# Reading a minibinder interface on a Methanobacterium AraC effector-binding protein

The target is an AraC effector-binding domain-containing protein from Methanobacterium.

Target sequence: MEIKFKNIKERQVAYIIATGRAHIPHIFGELMDYITKNNISTIEHYYCTFFNNTLDVDHEELHYEIGIPLTGDVPGEGRIQIKKIPGNQVVSTIHKGSYNQMNHVYHTLLEHSIKNGYIISGPATEIYIKGTPEVSRNEVSVEVRFPVIKK

Starting binder sequence: MSEPLTPEEVEELFEEIEETEREDPESVNFAMAIFDIDDPEKVLDLPPEYVRLFLKLLKFFARFRRRLQ

A model of the two together, with the target as the first chain:
Amino acid sequence: MEIKFKNIKERQVAYIIATGRAHIPHIFGELMDYITKNNISTIEHYYCTFFNNTLDVDHEELHYEIGIPLTGDVPGEGRIQIKKIPGNQVVSTIHKGSYNQMNHVYHTLLEHSIKNGYIISGPATEIYIKGTPEVSRNEVSVEVRFPVIKK
Amino acid sequence: MSEPLTPEEVEELFEEIEETEREDPESVNFAMAIFDIDDPEKVLDLPPEYVRLFLKLLKFFARFRRRLQ
């Protein structure tokens, strides 16, 4: 696992905040309709930020934000809101593997950050990216980021 | 409550899954993660509304596939 500390730029996003794992498919449906209606030409970088990142909480209590990056001014719609996320420093890795390995990925990023004199300053964000052409069943390519501050 | 799936919808679903697995298998894996399943054959265990969303998602990814090839 290659782990990087990097500065990421301010970005504008369209997003939905929700609670409950069961709602995620509908949220993607709403974002897809929004993308189509507004002729947004790229959707390659859906992200999900887990505010109570909890493999141990009930699915009904999962609290999260799902969104897409925007390159221009596009108005919000319904429960889709628009914001600018400030630039910040992150610890980052690209996970290519099963989604059920995510606890290990989070733990590794946390440990690595502490060993290098960083404090985790916010929730994890998963960014869904295209990986290599060769994939196994249930393998995904996900960039995992935690915001950090150097001590 | 969603209407039951028609035989035509079931056939279309599996055609789209097969095509996506051949052309862009990572998109099937991503869709399965969204719907919290670990096998594309389990899609039919979902409520019909969710099955239609799964199919819609695969078709959406297919629309942008040309931009990556």
């Amino acid at each position: 696992m290659e782990i990087k500390f990097k500065n990421i730029k301010e970005r504008q996003v369209a997003y939905i905040i929700a609670t409950g794992r069961a709602h995620i498919p509908h949220i993607f449906g709403e974002l897809m309709d929004y993308i189509t209606k507004n002729n947004i030409s790229t959707i390659e970088h859906y992200y999900c930020t887990f505010f109570n990142n909890t493999l141990d909480v009930d699915h009904e209590e999962l609290h999260y934000e799902i969104g897409i990056p925007l390159t221009g001014d596009v108005p919000g719609e319904g429960r889709i809101q628009i914001k600018k996320i400030p630039g910040n420093q992150v610890v980052s890795t690209i996970h290519k593997g099963s989604y059920n390995q995510m606890n290990h990925v989070y733990h590794t990023l946390l440990e690595h950050s502490i060993k290098n004199g960083y404090i985790i300053s916010g929730p994890a964000t998963e960014i869904y990216i295209k990986g290599t052409p060769e994939v196994s069943r249930n393998e995904v390519s996900v960039e995992v980021r935690f915001p950090v501050i150097k001590k | 409550m969603s209407e039951p799936l028609t035989p035509e919808e079931v056939e279309e679903l599996f055609e789209e899954i097969e095509e996506t697995e051949r052309e862009d298998p990572e998109s099937v894996n991503f869709a399965m993660a969204i719907f919290d399943i670990d096998d594309p054959e389990k899609v039919l265990d979902l409520p019909p509304e969710y099955v239609r969303l799964f199919l819609k998602l695969l078709k959406f990814f297919a629309r942008f596939r040309r931009r990556l090839q």

All structures and binding changes described here come from computational prediction, and none was measured in a laboratory.

## The binder's second and fourth helices

How does the binder mutant F30E+F60M compare with the starting design, the first reference?

Result: It is predicted to bind far worse and has no reliable pose. In the reference, binder F30 rests on target F28 and Y128, and binder F60 on target M32, I35 and I43. Placing a charge against aromatic rings is probably costly, though both substitutions may contribute. A mutant is carried forward only if it outranks the reference.

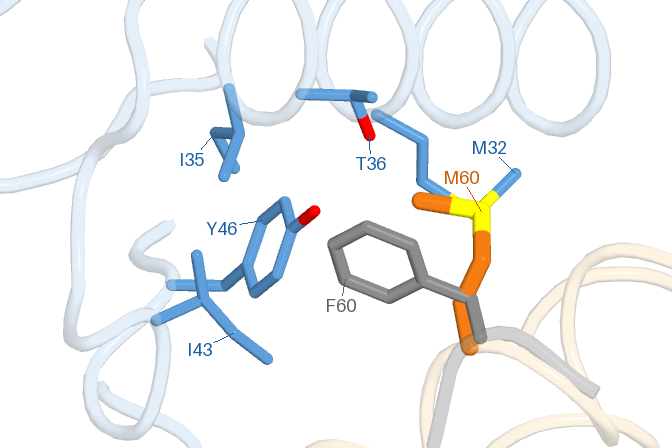
F60M overlaid on the reference pose near target M32, I35 and I43, with the old side chain gray, the new one orange and target residues blue. The close-ups each come from a single predicted structure, whose polar contacts are dashed; some don't hold up in repeat predictions, and the text doesn't count them.

What does E26N+R65S do?

Result: The pair is expected to hurt. Binder E26, in the second helix, hydrogen-bonds to the target's G131 backbone and to both backbone and side chain of S141. The shorter, neutral asparagine bonds only to backbone, at target I129 and S141, and binder D24 and S27 lose their links to target K130. Position 65 makes little contact either way.

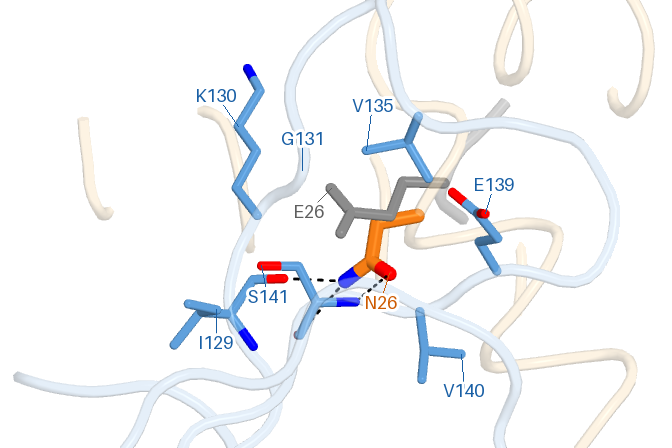
E26N beside target I129, G131, V140 and S141.

How does D36Y+K56L fare?

Result: Predicted binding is much worse, with no dependable placement. Binder D36, in a loop, lies against target R21, while binder K56, in the fourth helix, touches target M32 and forms a salt bridge with target D33. Removing charges that complement the target may explain the loss.

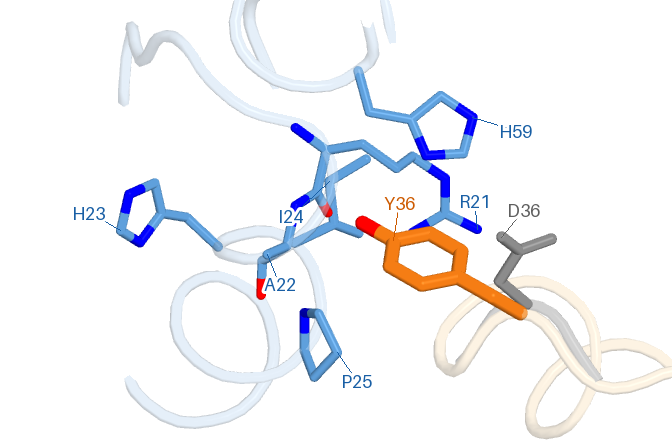
D36Y superimposed on the reference pose near target R21, A22 and H23.

What is the effect of E15R+F30Q+R67Q?

Result: This mutant is predicted to bind worse. Binder Q30 hydrogen-bonds to the target's I129 backbone but gives up the packing on target F28 and Y128, and binder F60 and F61 leave target I43. Positions 15 and 67 have no stable contacts before or after, which suggests that the polar bond is a poor exchange for the ring.

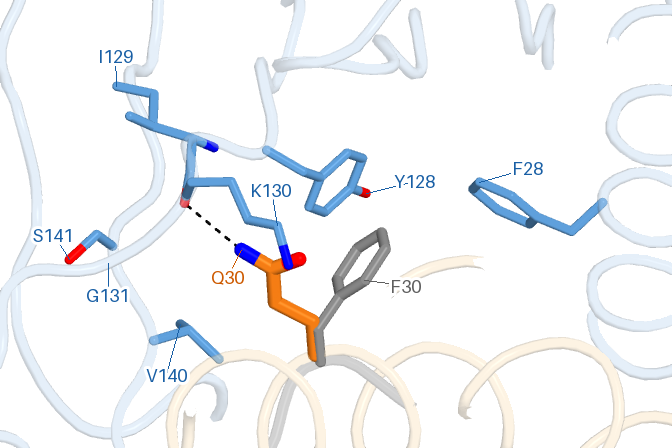
F30Q among target F28, Y128 and I129.

What happens with F30Q+F64L?

Result: These substitutions are expected to hurt. Binder Q30 only grazes target Y46, Y128, I129 and V140. In the binder's tail, F64 lies against target S41 and I43, whereas the smaller leucine just brushes target T42 and E44. Both sites seem to lose useful packing.

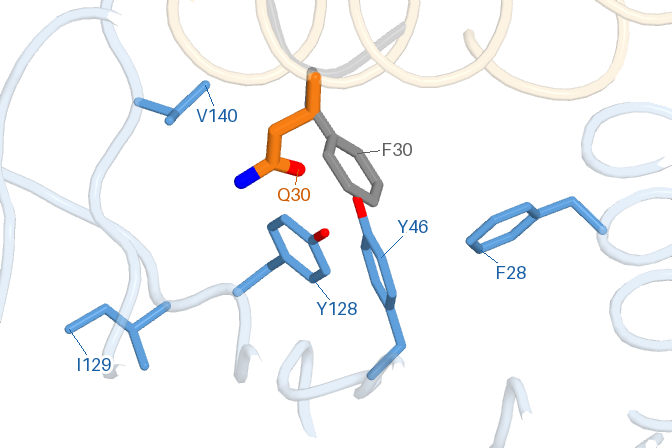
F30Q near target Y46, Y128, I129 and V140.

How does I37H+L53Y+F61M compare?

Result: It is predicted to bind far worse, and its pose is uncertain. Binder I37 hardly reaches target N138, but in the fourth helix L53 fits against target P25 and H26, and F61 against target I43. Tyrosine might crowd the leucine's site, although the three effects cannot be separated.

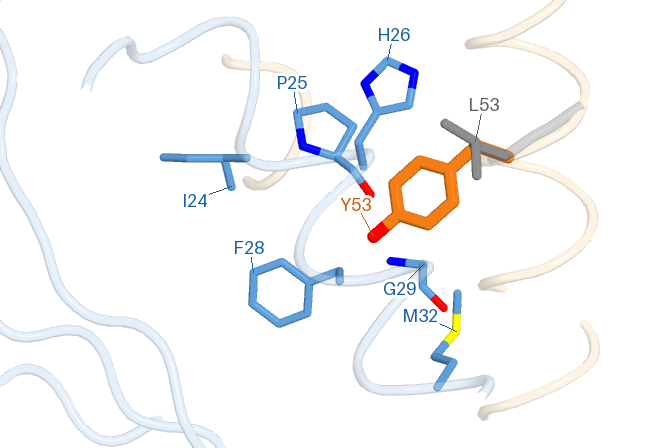
L53Y placed on the reference pose near target P25, H26 and G29.

What follows from E26R+F30Y+F60Y?

Result: The combination is expected to hurt badly and yields no trustworthy pose. Arginine reverses the charge at binder position 26 and cannot accept hydrogen bonds as glutamate does. The tyrosines add hydroxyls where the binder's phenylalanines meet largely nonpolar target surface. Any of these could be responsible.

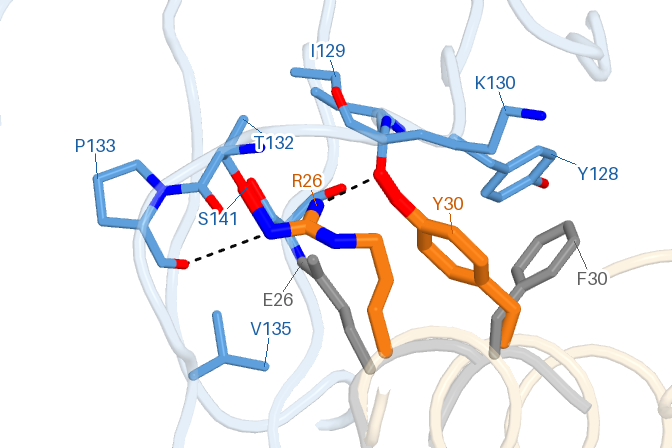
E26R and F30Y with target Y128, K130, V135 and S141.

## The binder's tail and helical face

What does A33I+F64Y do?

Result: The mutant is predicted to bind better and becomes the reference. Binder position 33, in the second helix, keeps its backbone hydrogen bond to target R21, and the larger isoleucine reaches target Y99 and V140. Binder Y64 still packs on target I43, now also bonding to its backbone and touching target K130. Filling nonpolar space and adding a bond while keeping a ring are both plausible benefits, and neither is tested alone.

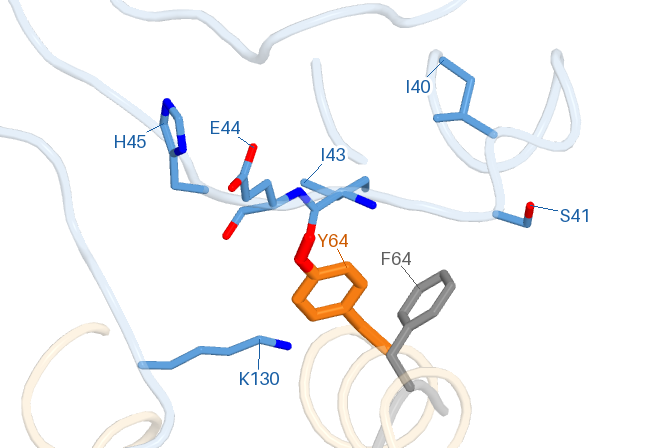
F64Y beside target S41, I43 and K130.

How does S27E+R65S+L68Q fare?

Result: This set is expected to help, and all three substitutions enter the reference. Binder S27 has no stable contact at this stage, while E27 forms a salt bridge with target K130. R65S removes a positive charge near that same lysine. Binder Q68 gives up the leucine's packing on target K130 and only skims target T42. Better charge matching is a likely explanation, though R65S also appears in the unsuccessful mutant with E26N.

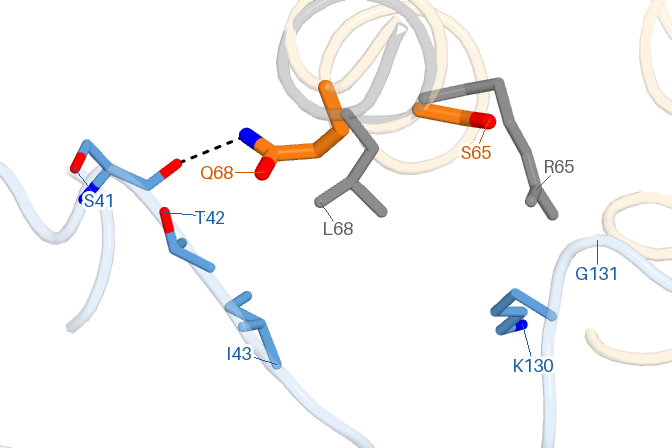
L68Q and R65S near target T42, I43 and K130.

What is the effect of E49D+L57F?

Result: Binding is predicted to be worse. In the binder's fourth helix, E49 hydrogen-bonds to target H26, which the shorter aspartate scarcely reaches. Binder F57 contacts target F28 and M32 just as leucine does, so its bulk brings no new partner. A salt bridge from binder E21 to target R137 also disappears, although binder D24 gains one with target K130. The contacts do not single out a cause.

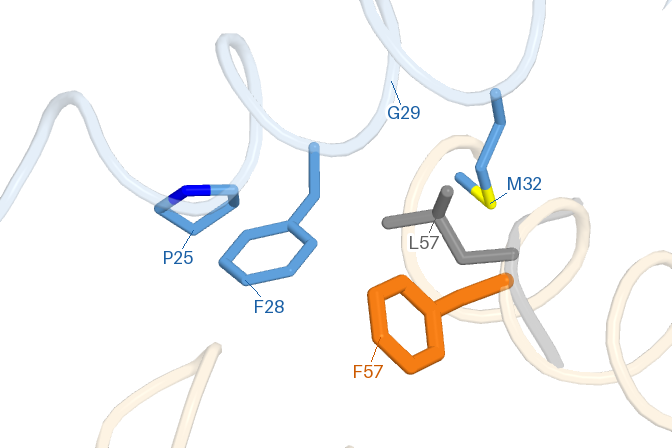
L57F against target F28 and M32.

What happens with F30Y+D36A+Q68K?

Result: A large drop in binding is predicted, with no convincing pose. In the reference, binder F30 is surrounded by target F28, Y46, Y128 and K130, perhaps leaving little room for a hydroxyl. Alanine removes the binder's acid beside target R21, and lysine adds positive charge at a tail position that only grazes target T42.

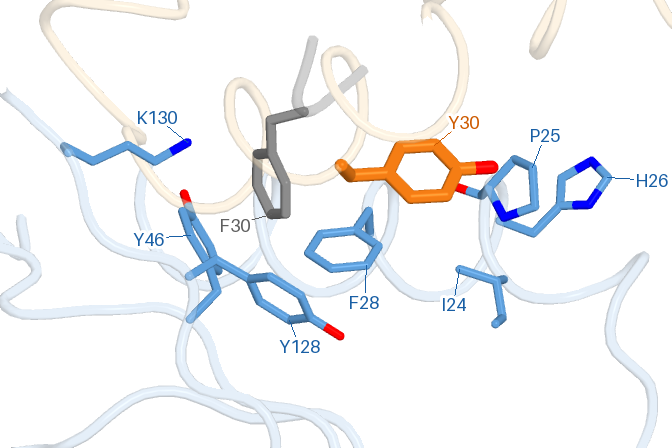
F30Y overlaid on the reference pose among target F28, Y46, Y128 and K130.

How does E26Q+F35Q+D38N compare?

Result: The mutant is expected to bind far worse and cannot be placed reliably. In the reference, binder E26 bonds to the target's G131 backbone, F35 covers target P25, and D38 makes only glancing contact with target N138. Glutamine preserves the length of E26, so charge may matter there, but losing the F35 ring could equally explain the outcome.

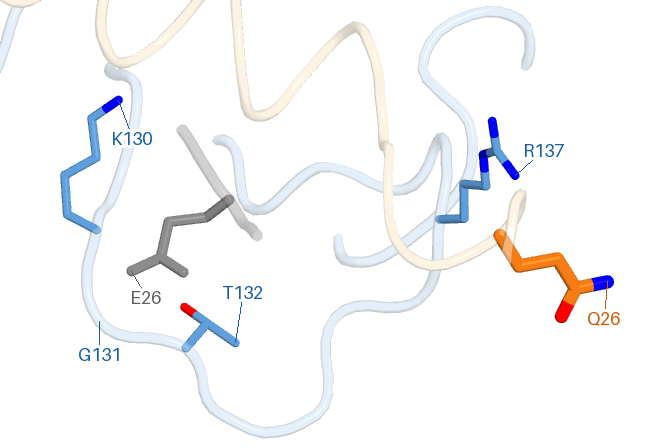
E26Q superimposed on the reference pose near target K130, G131 and T132.

What does Y50D+R67Q do?

Result: The pair is expected to help, and this mutant takes over as the reference. Binder Y50, in the fourth helix, bonds to the target's A22 backbone and packs on target P25 and H26, whereas aspartate barely meets H26. In the tail, previously unengaged position 67 now lies against target T42 and E44 and makes a backbone-to-backbone hydrogen bond with target I43. Binder D24 also pairs with target K130, and binder E26 bonds to the target's S141 backbone.

These gains may outweigh the lost tyrosine contacts and the lost bond from binder E49 to target H26. R67Q cannot take sole credit, and it does not rescue the earlier mutant carrying F30Q.

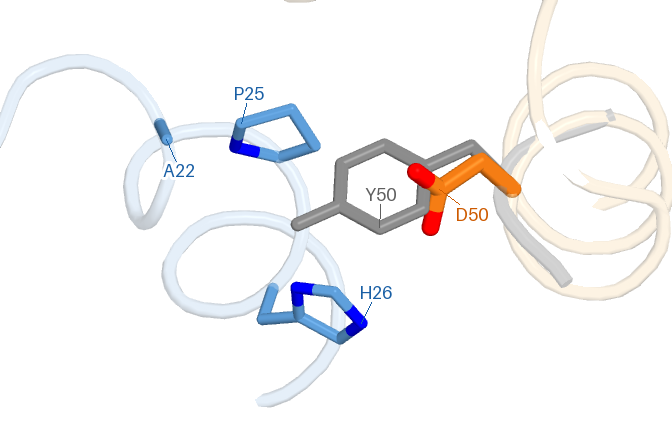
Y50D near target A22, P25 and H26.

## The binder's second helix and its neighbours

How does E26D+F35S+Q68M fare?

Result: It is expected to hurt severely, leaving no reliable pose. Aspartate keeps the charge of binder E26 but may be too short to span target G131 and S141. Serine removes the binder ring over target P25, and methionine replaces a glutamine that now touches target K130. With the F35 ring lost here too, the role of length remains unsettled.

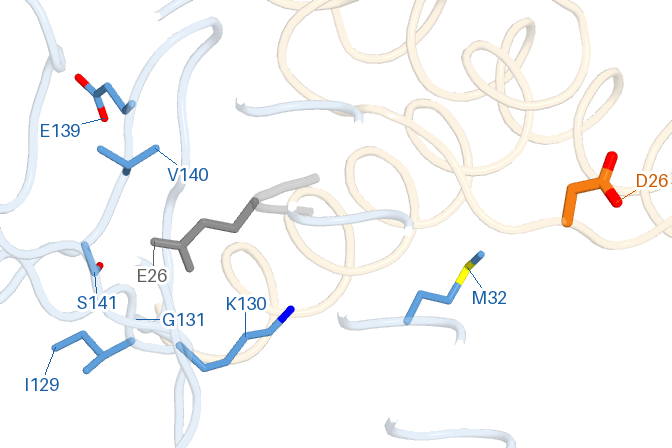
E26D placed on the reference pose near target G131, V140 and S141.

What follows from N29H+I34M?

Result: Much worse binding is predicted. Binder N29 hydrogen-bonds to the target backbone at N138 and E139, while histidine keeps only the N138 bond. Binder M34 retains the backbone bond to target R21 and contact with target F28, but loses isoleucine's packing on target I24 and P25. Binder E26 also stops bonding to target S141. This helix seems to depend on closely fitted side-chain shapes.

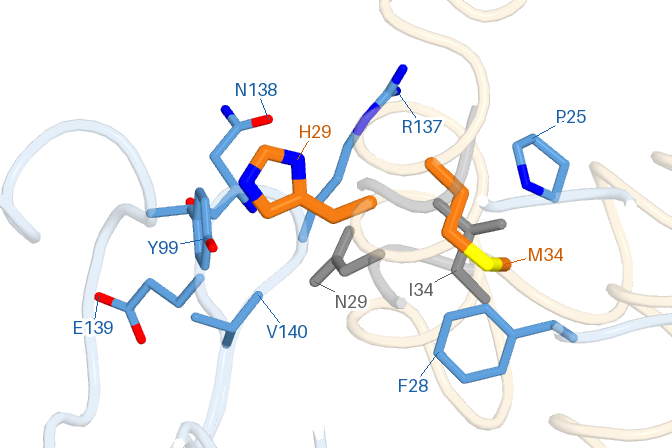
N29H and I34M with target P25, F28, N138 and E139.

What is the effect of E16F+E19R+E26N?

Result: This mutant is predicted to bind worse. Binder positions 16 and 19, in the first helix, make no lasting target contact before or after. Binder N26 loses the glutamate's hydrogen bonds and merely skims the target loop from T132 to V135, and the salt bridge from binder D24 to target K130 goes. Position 26 is the likeliest cause, though indirect effects of the others remain possible.

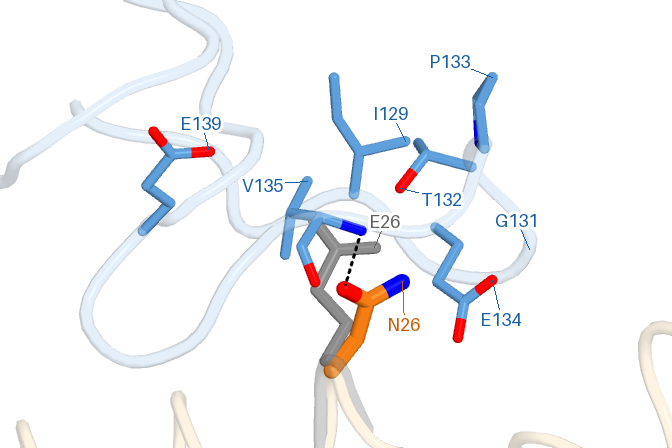
E26N beside target T132, P133, E134 and V135.

What happens with D24Y+E26N+A62V?

Result: The substitutions are expected to hurt. Tyrosine at binder loop position 24 makes no stable contact, and target K130 loses its salt bridges to both D24 and E27 of the binder. Binder N26 bonds to the target backbone at I129 and S141, and position 62 stays out of contact. Leaving the target lysine without acidic partners probably contributes.

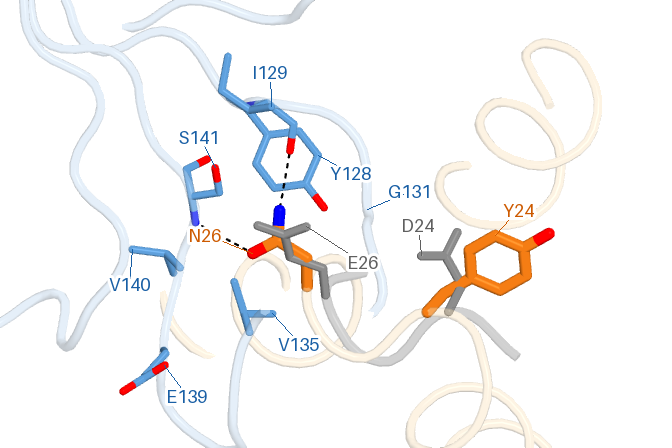
E26N and D24Y with target I129, G131, V135 and S141.

How does E26N+F30I compare?

Result: It is predicted to bind far worse. Binder N26 again bonds to the target backbone at I129 and S141, losing the bonds to G131 and the S141 side chain. Binder I30 touches target Y128 and V140 but no longer F28 or Y46, and binder N29 lets go of target N138. Hydrophobicity alone may not replace the reach of a flat ring.

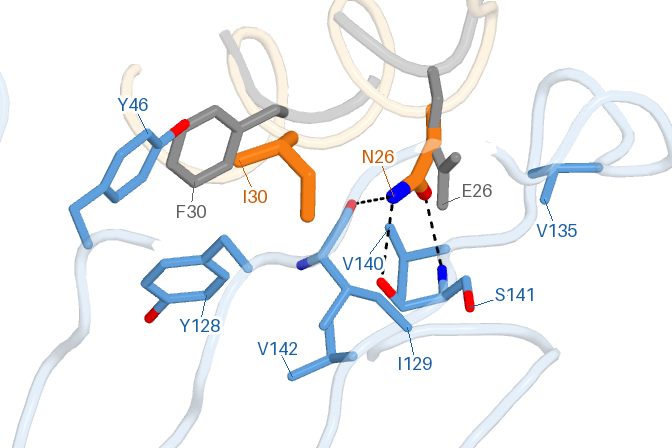
E26N and F30I near target Y46, Y128, V140 and S141.

## The whole interface

The best design overall carries S27E+A33I+Y50D+F64Y+R65S+R67Q+L68Q. It has a confidently modelled interface and is predicted to bind far better than the starting design.

Final binder sequence: MSEPLTPEEVEELFEEIEETEREDPEEVNFAMIIFDIDDPEKVLDLPPEDVRLFLKLLKFFARYSRQQQ

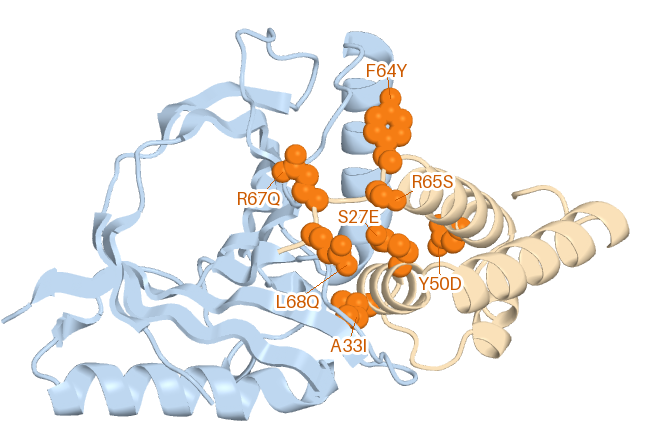
The final complex, with the target pale blue, the binder pale orange and side chains that differ from the start as orange spheres.

Since every mutant combines substitutions, preferences at single positions are inferences. The predictions favor a nonpolar core with phenylalanine at binder position 30, against target F28, Y46 and Y128. Around it, they favor isoleucines at 33 and 34, against target Y99/V140 and I24/P25/F28 respectively, and F35 over target P25. The binder's L53, L57, F60 and F61 extend this surface across target P25, M32, I43 and Y46.

At the polar edge, the predictions favor binder E26 bonding to target G131 and S141, and binder N29 bonding to the target backbone at N138 and E139. They also favor acids at binder positions 24 and 27 facing target K130, and D36 beside target R21. In the binder's tail, Y64 and Q67 lie along target S41 to E44, while the tyrosine at 50 appears dispensable in this setting.

The changes to avoid, as modelled, are replacing binder E26 or F30, even with close relatives, swapping F35 for a polar residue, altering N29 and I34 together, and stripping acidic partners from target K130.